The target is a bacterial protein containing a SnoaL-like domain. Its binding site spans a helix, neighboring strands and loops, and the C-terminal tail.

Target sequence: MSDPVDRYLAAWNETDPARRRDLVAETFAPDCRYVDPLIDATGRDALDAAIAGAQRQIGALFPGSPLRPLGTPETHHDVVRFRWAITPDGTEPAVIGSDVLTLDDRGLITSVIGFFDRFPAAAG

The starting design is a 68-residue minibinder: NKPMTDEDRELLLIHMVSAIAVLRYGDREAFEELKEALKLIKAKPDVYGEELIGFQEQQYNRAKRRIQ

Predicted structure:
């Protein structure tokens, strides 16, 4: 079974709806709760829909800019903390997030708590 | 959907940043910006599409509850 952070990011970066749904099923527990500043989703279907909506928003703002790992994940028992970035110009991150995952005995993600460490400033 | 102009993308950015500010800080001024941004976005479904608008309406509804 591949690393949960890699599977998490693969699901978030997959734009084909059928392939993303498969990745979501392979990565998240059926009753997973995902919470970040903009999303509060429970279950695979709600999470897949939320990812699709977020992808459309991110894709419009930052075309061709996948979520990439930033730094080294830390794992304590069944809890994983890691950071990710969206870097549209290849050097300066526009968005940086920190996520905390909790895993079940099968290595599936049962909860996600996400925060933005950096996001774009409003113009005015 | 029709291609977004720079102005269309700016409105989307204003919506996202304003929603975060409301949800994170309870920022009432940002809530007014969020309302106006959503109104303008909903006026152009041929640019933004119904799926994206629906996602942004959910963000607005969560922000409204945060402020109440």
């Amino acid at each position: 079974m591949s690393d949960p952070v890699d599977r998490y990011l693969a699901a978030w970066n997959e734009t084909d709806p059928a392939r993303r749904r498969d990745l979501v099923a392979e990565t998240f527990a059926p009753d997973c709760r995902y919470v970040d500043p903009l999303i509060d989703a429970t279950g695979r279907d709600a999470l897949d829909a939320a990812i699709a909506g977020a992808q459309r928003q991110i894709g419009a703002l930052f075309p061709g800019s996948p979520l990439r790992p930033l730094g080294t994940p830390e794992t304590h028992h069944d809890v994983v903390r890691f950071r990710w970035a969206i870097t549209p110009d290849g050097t300066e991150p526009a968005v940086i997030g920190s996520d905390v995952l909790t895993l079940d005995d099968r290595g599936l993600i049962t909860s996600v708590i996400g925060f933005f460490d950096r996001f774009p400033a409003a113009a005015g | 959907n029709k291609p977004m102009t720079d102005e269309d993308r700016e409105l989307l950015l204003i919506h996202m940043v304003s929603a975060i500010a409301v949800l994170r800080y309870g920022d009432r001024e940002a809530f007014e910006e969020l309302k106006e941004a959503l109104k303008l976005i909903k006026a152009k479904p041929d640019v933004y599409g119904e799926e994206l608008i629906g996602f942004q309406e959910q963000q607005y509804n969560r922000a409204k509850r945060r402020i109440q």

The binder's first helix lies across target L38, L61, F116, F119 and P120, while its third helix meets target L38 to D40 and the helical stretch from G53 to Q57. Every structure and binding outcome here comes from prediction, and none from measurement.

Round 1 combines R9→N + F55→M. Binder R9, in the first helix, rests on target A60, and F55, in the third, covers target I39, G53 and A54. The pair ranks lower than the start. N9 only grazes the target, and M55 keeps just target G53. Lost packing is a likely cause, though the two mutations cannot be judged separately.

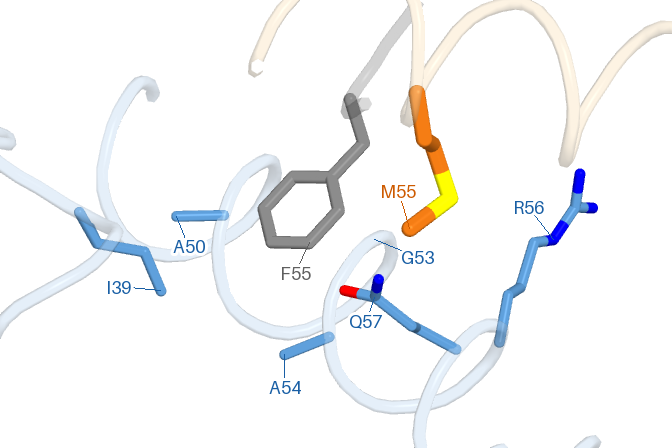
F55→M beside target I39, G53 and A54, with the old side chain gray, the new one orange and target residues blue. Here and below, any dashes link polar atoms that lie close in one sampled model; some don't hold up in repeat predictions, and the text doesn't count them.

Round 2 makes M16→N in the first helix, where methionine touches target Q57, L61 and P120. This is predicted to impair binding. Asparagine hydrogen-bonds to target Q57 and meets F119 but leaves L61 and P120, suggesting that a polar bond is a poor trade for nonpolar contact here.

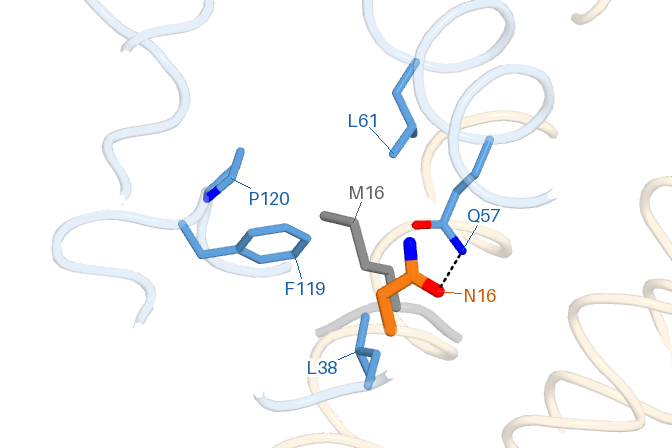
M16→N among target Q57, L61, F119 and P120.

Round 3 replaces the same methionine with a long, charged side chain, M16→R. The variant ranks below the start. Arginine reaches target L38 and F119 and hydrogen-bonds to Q57, but it too gives up L61 and P120. Its charge is probably costly in such hydrophobic surroundings.

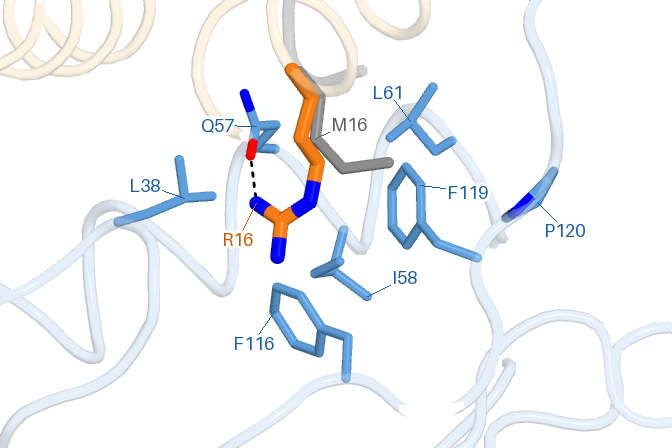
M16→R with target L38, Q57, L61 and F119.

In round 4, E51→I changes a third-helix glutamate that lies against target R56. It is predicted to destabilize the complex greatly. No reliable bound arrangement emerges, so the new contacts are unknown, but removing a negative charge beside the arginine is a plausible cause.

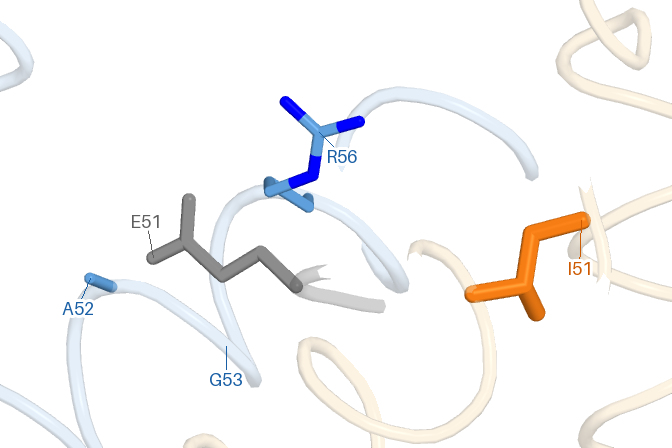
E51→I near target G53 and R56, with the variant laid onto the earlier design's pose.

Round 5 tests H15→L, at a first-helix position that only brushes target Q57. The ranking is essentially unchanged, and the mutation is not kept. Leucine makes equally little contact, which suggests that this position is peripheral to the interface.

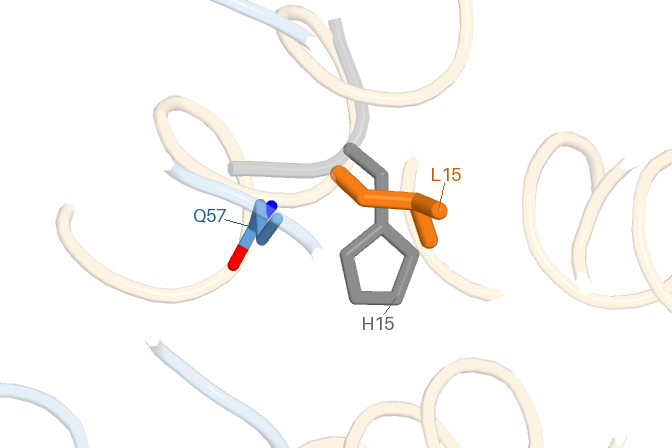
H15→L next to target Q57.

Round 6 makes M4→Y in the binder's N-terminal loop, where methionine leans on target A60. Predicted binding stays about the same, so the start remains the best design so far. Tyrosine sits on the same alanine, and its larger ring finds no further partner.

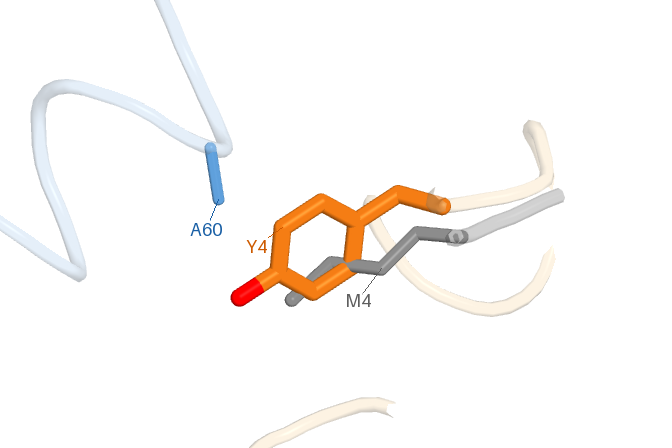
M4→Y next to target A60.

Round 7, F55→S, removes the ring covering target I39, G53 and A54. The design ranks far lower and cannot be placed on the target with confidence. Glycine and alanine leave a shallow patch on the target helix, and serine is probably too short either to cover it or to reach another partner.

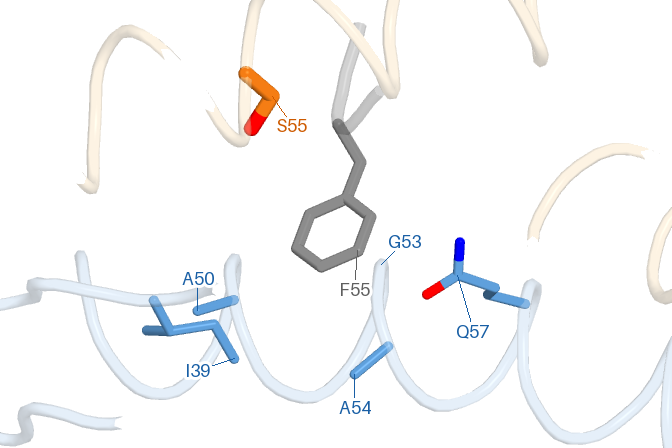
F55→S near target I39, G53 and A54, with the variant superimposed on the earlier design's pose.

Round 8 introduces two aromatic rings, M16→F + R62→F. Binder M16 touches target Q57, L61 and P120, while R62, in the third helix, forms a salt bridge with target D40. Together the mutations are predicted to improve binding, and this becomes the best design so far. F16 fits against target L38, Q57, I58 and L61, and binder F62 trades the salt bridge for contact with target L38. Broader hydrophobic packing around that leucine may explain the gain, though neither mutation can be credited alone.

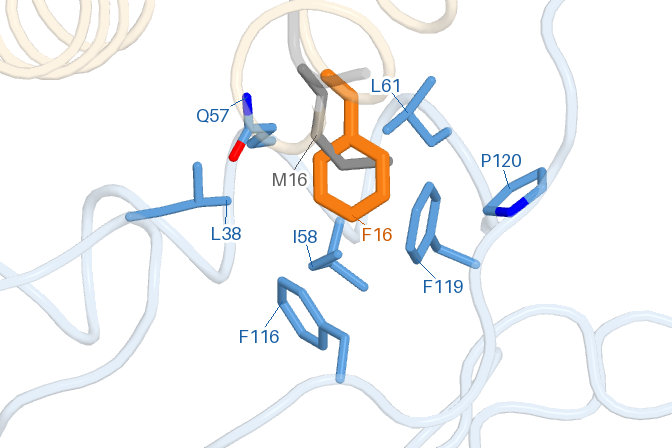
M16→F among target L38, Q57, I58 and L61.

On this new background, round 9 tries F55→L, where the ring contacts target I39, G53, A54 and Q57. The mutation is predicted to destabilize the complex. Leucine retains only target G53, as methionine did, so hydrophobicity alone does not seem to replace the ring's broad face.

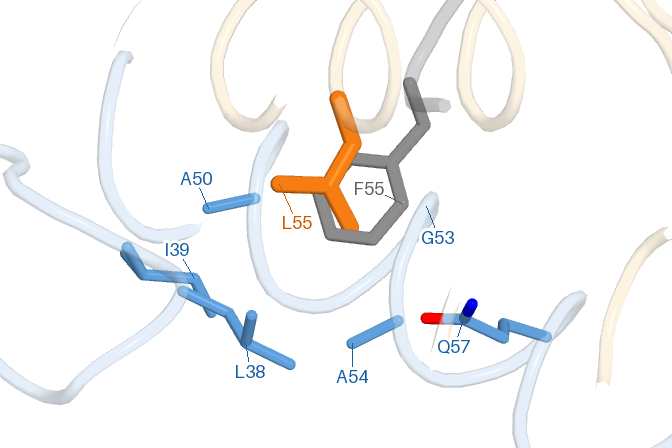
F55→L facing target I39, G53, A54 and Q57.

Round 10 makes E10→I in the first helix. The glutamate lies against A123 in the target's tail and hydrogen-bonds to its backbone. The variant ranks lower than the best design so far. Isoleucine has no lasting target contact, and since its side chain cannot accept a hydrogen bond, it probably leaves the tail less well held.

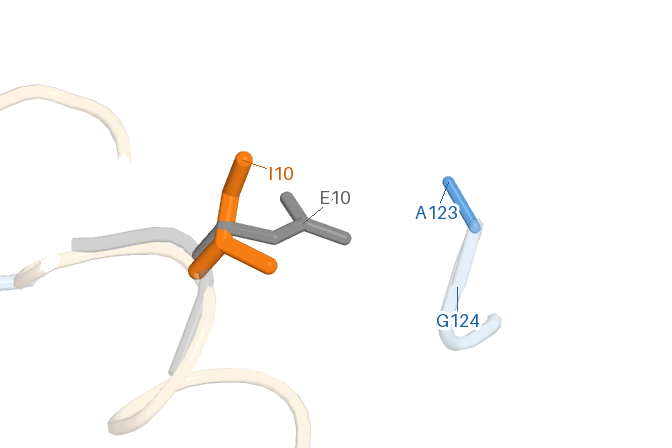
E10→I beside target A123 and G124.

Round 11 uses F55→E to put a charge in place of the ring over target I39, G53, A54 and Q57. It ranks about level with the best design so far and is not adopted. Glutamate keeps target G53 and forms a salt bridge with R56. That pairing may offset the lost packing, an option that methionine, serine and leucine lack.

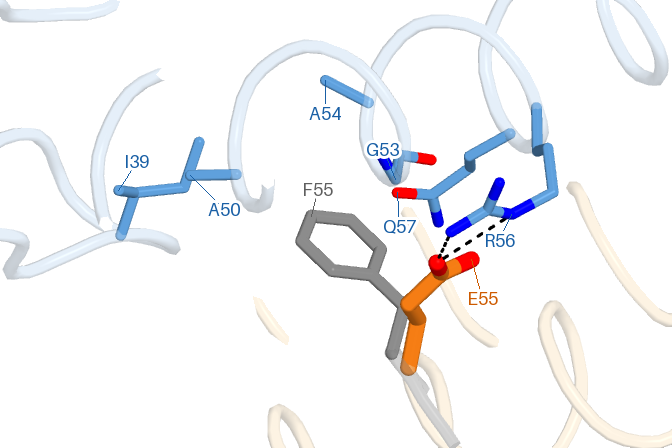
F55→E with target I39, G53, R56 and Q57.

In round 12, L23→M alters a first-helix residue in contact with target P37 and L38. It is predicted to improve binding greatly and is carried forward. Methionine itself touches only target P37, while binder V17 gains target P120 and binder F62 gains target I39 and D40. The flexible, unbranched chain may let both helices settle more closely, but its own contacts do not explain so large an effect.

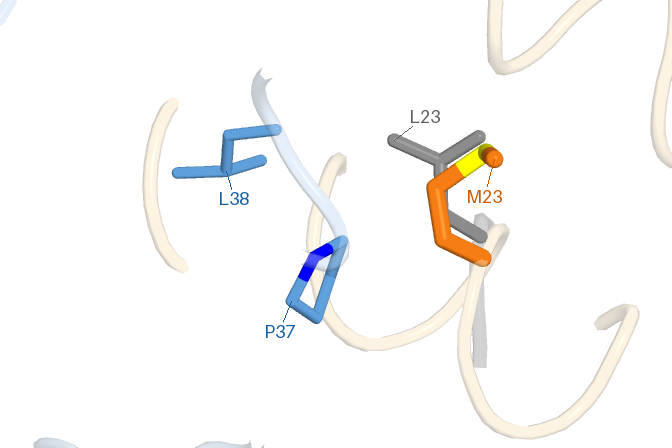
L23→M beside target P37 and L38.

Round 13 tests L13→E, where the first-helix leucine bridges target L61 and P120. The design ranks lower. Glutamate only skims those residues and target A121, consistent with a charged group being unable to replace leucine between two nonpolar side chains.

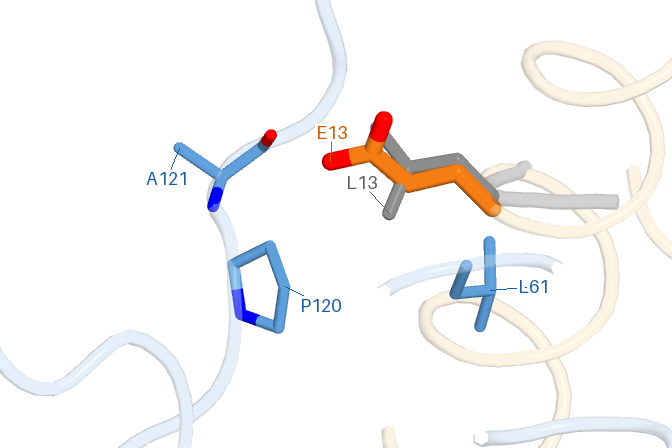
L13→E near target L61, P120 and A121.

Round 14 makes R24→Q in the first helix, where arginine hydrogen-bonds to the backbone of target F116 and rests on F119. This is predicted to stabilize the complex and joins the best design so far. Glutamine preserves the backbone bond while fitting against target P37, F115 and F116. Binder F16 also gains target F116, and binder Y25 now meets target F119. The shorter, neutral side chain seems to allow a closer fit around the same polar anchor.

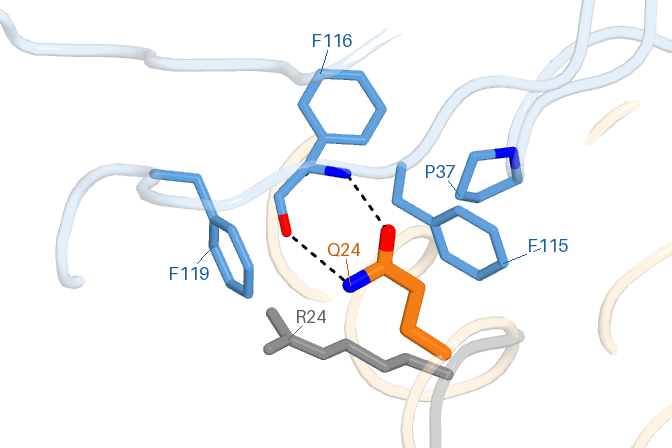
R24→Q among target P37, F115, F116 and F119.

Round 15 pairs Q24→R + F55→Y. Binder Q24 contacts target P37, F115 and F116, and F55 now spans target I39, A50, G53, A54 and Q57. The combination ranks far lower. Arginine returns to its earlier contacts, the packing just gained by binder F16 and Y25 disappears, and tyrosine keeps all the ring's partners except target A50. The reversal probably accounts for part of the drop, while the effect of the added hydroxyl is not isolated.

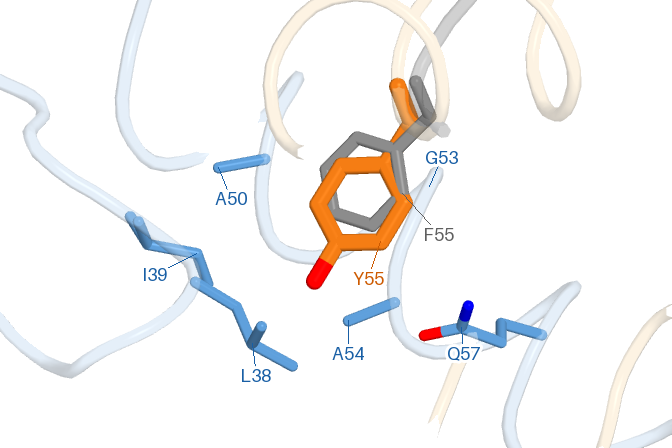
F55→Y facing target I39, A50, G53, A54 and Q57.

Round 16 swaps isomers with I20→L, at a first-helix position set against target L38, F116 and F119. Predicted binding hardly moves, and isoleucine stays. Leucine keeps those partners and adds target P37, but binder F16 loses target V95 and F116, so the changes may cancel.

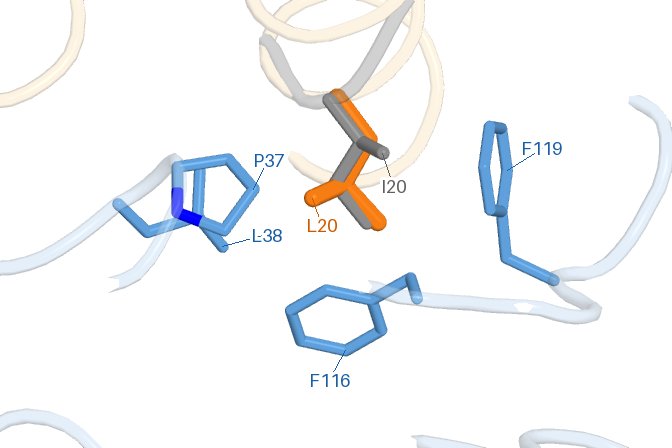
I20→L among target P37, L38, F116 and F119.

Round 17 combines E10→V + I20→M. Binder E10 hydrogen-bonds to the backbone of target A123 and G124, and I20 sits on target L38, F116 and F119. The pair is predicted to impair binding. Methionine keeps the same partners, but valine has no stable hold on the tail, and binder F16 loses target V95 and F116. The missing tail bonds echo round 10, although either mutation could contribute.

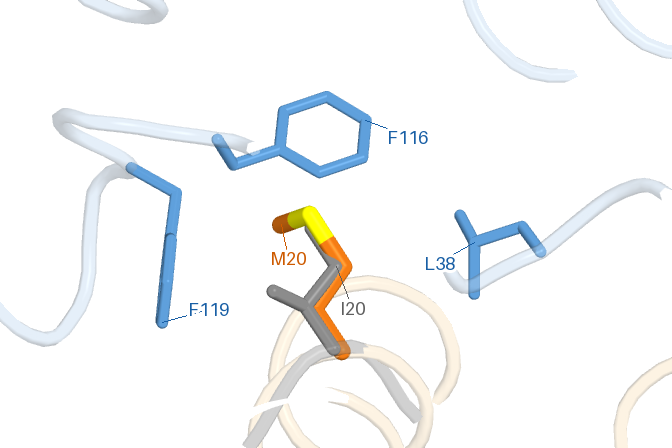
I20→M with target L38, F116 and F119.

Round 18, F16→W, enlarges the ring surrounded by target L38, Q57, I58, L61, V95 and F116. The variant ranks about the same, so phenylalanine is retained. Tryptophan exchanges target I58 for target F62 and keeps the rest. The pocket appears to accept a larger aromatic group without rewarding it.

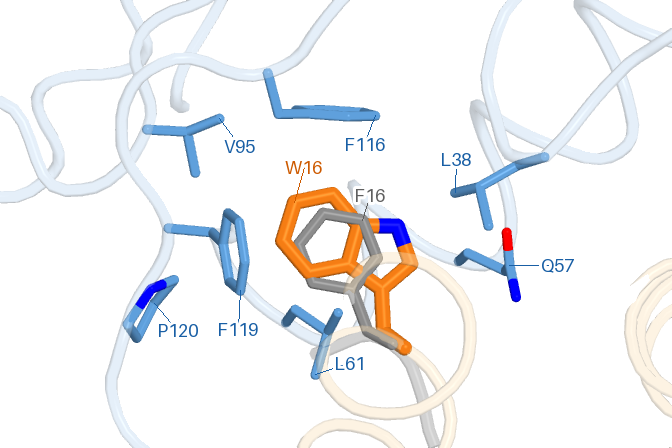
F16→W among target L38, Q57, L61, V95 and F116.

Round 19 makes L52→R in the third helix, where leucine lies along target R56 and Q57. The predicted stability of the complex is little changed, and the mutation is left out. Arginine hydrogen-bonds to the backbone of target R56, perhaps balancing the packing lost here and at binder M4, L12 and F16.

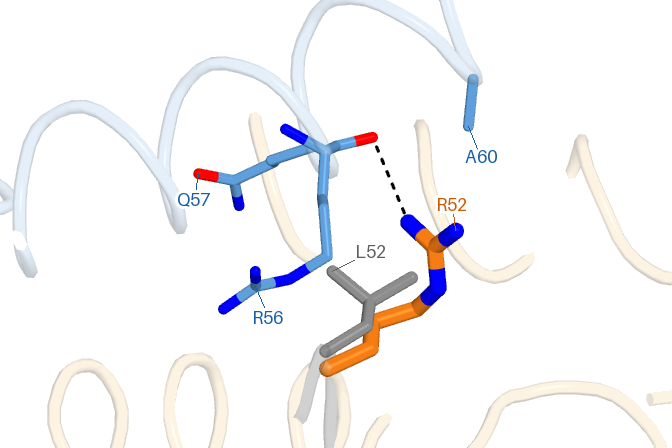
L52→R beside target R56, Q57 and A60.

The best design overall comes from round 14. It carries M16→F + L23→M + R24→Q + R62→F, ranks far higher than the start and has a confidently predicted interface.

Final sequence: NKPMTDEDRELLLIHFVSAIAVMQYGDREAFEELKEALKLIKAKPDVYGEELIGFQEQQYNFAKRRIQ

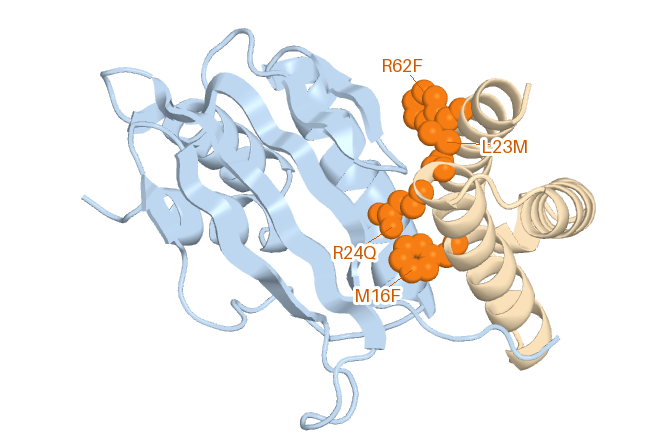
The whole final complex, with the target pale blue, the binder pale orange and side chains that differ from the start as orange spheres.

Against this target, the predictions favor a hydrophobic face on the binder's first helix. Position 16 suits an aromatic ring, phenylalanine or tryptophan, in the pocket around target L38, L61 and F116. Position 13 suits leucine between target L61 and P120, and position 20 takes isoleucine or leucine. Beside target P37, methionine is preferred to leucine at binder position 23, and glutamine to arginine at 24. On the third helix, F55 covers the shallow patch at target G53 and A54, with glutamate a comparable alternative on the one background tested. Phenylalanine at binder position 62 fits against target L38 and I39, though its benefit is seen only together with F16.

Around that core, the predictions favor polar groups with definite partners: binder E10 at the backbone of the target's tail, Q24 at the backbone of target F116, and E51 in a salt bridge with target R56. Binder positions 4, 15 and 52 tolerate the substitutions tried. The predictions argue against asparagine or arginine at 16, glutamate at 13, serine or leucine at 55, and branched hydrophobic residues in place of the glutamates at 10 and 51.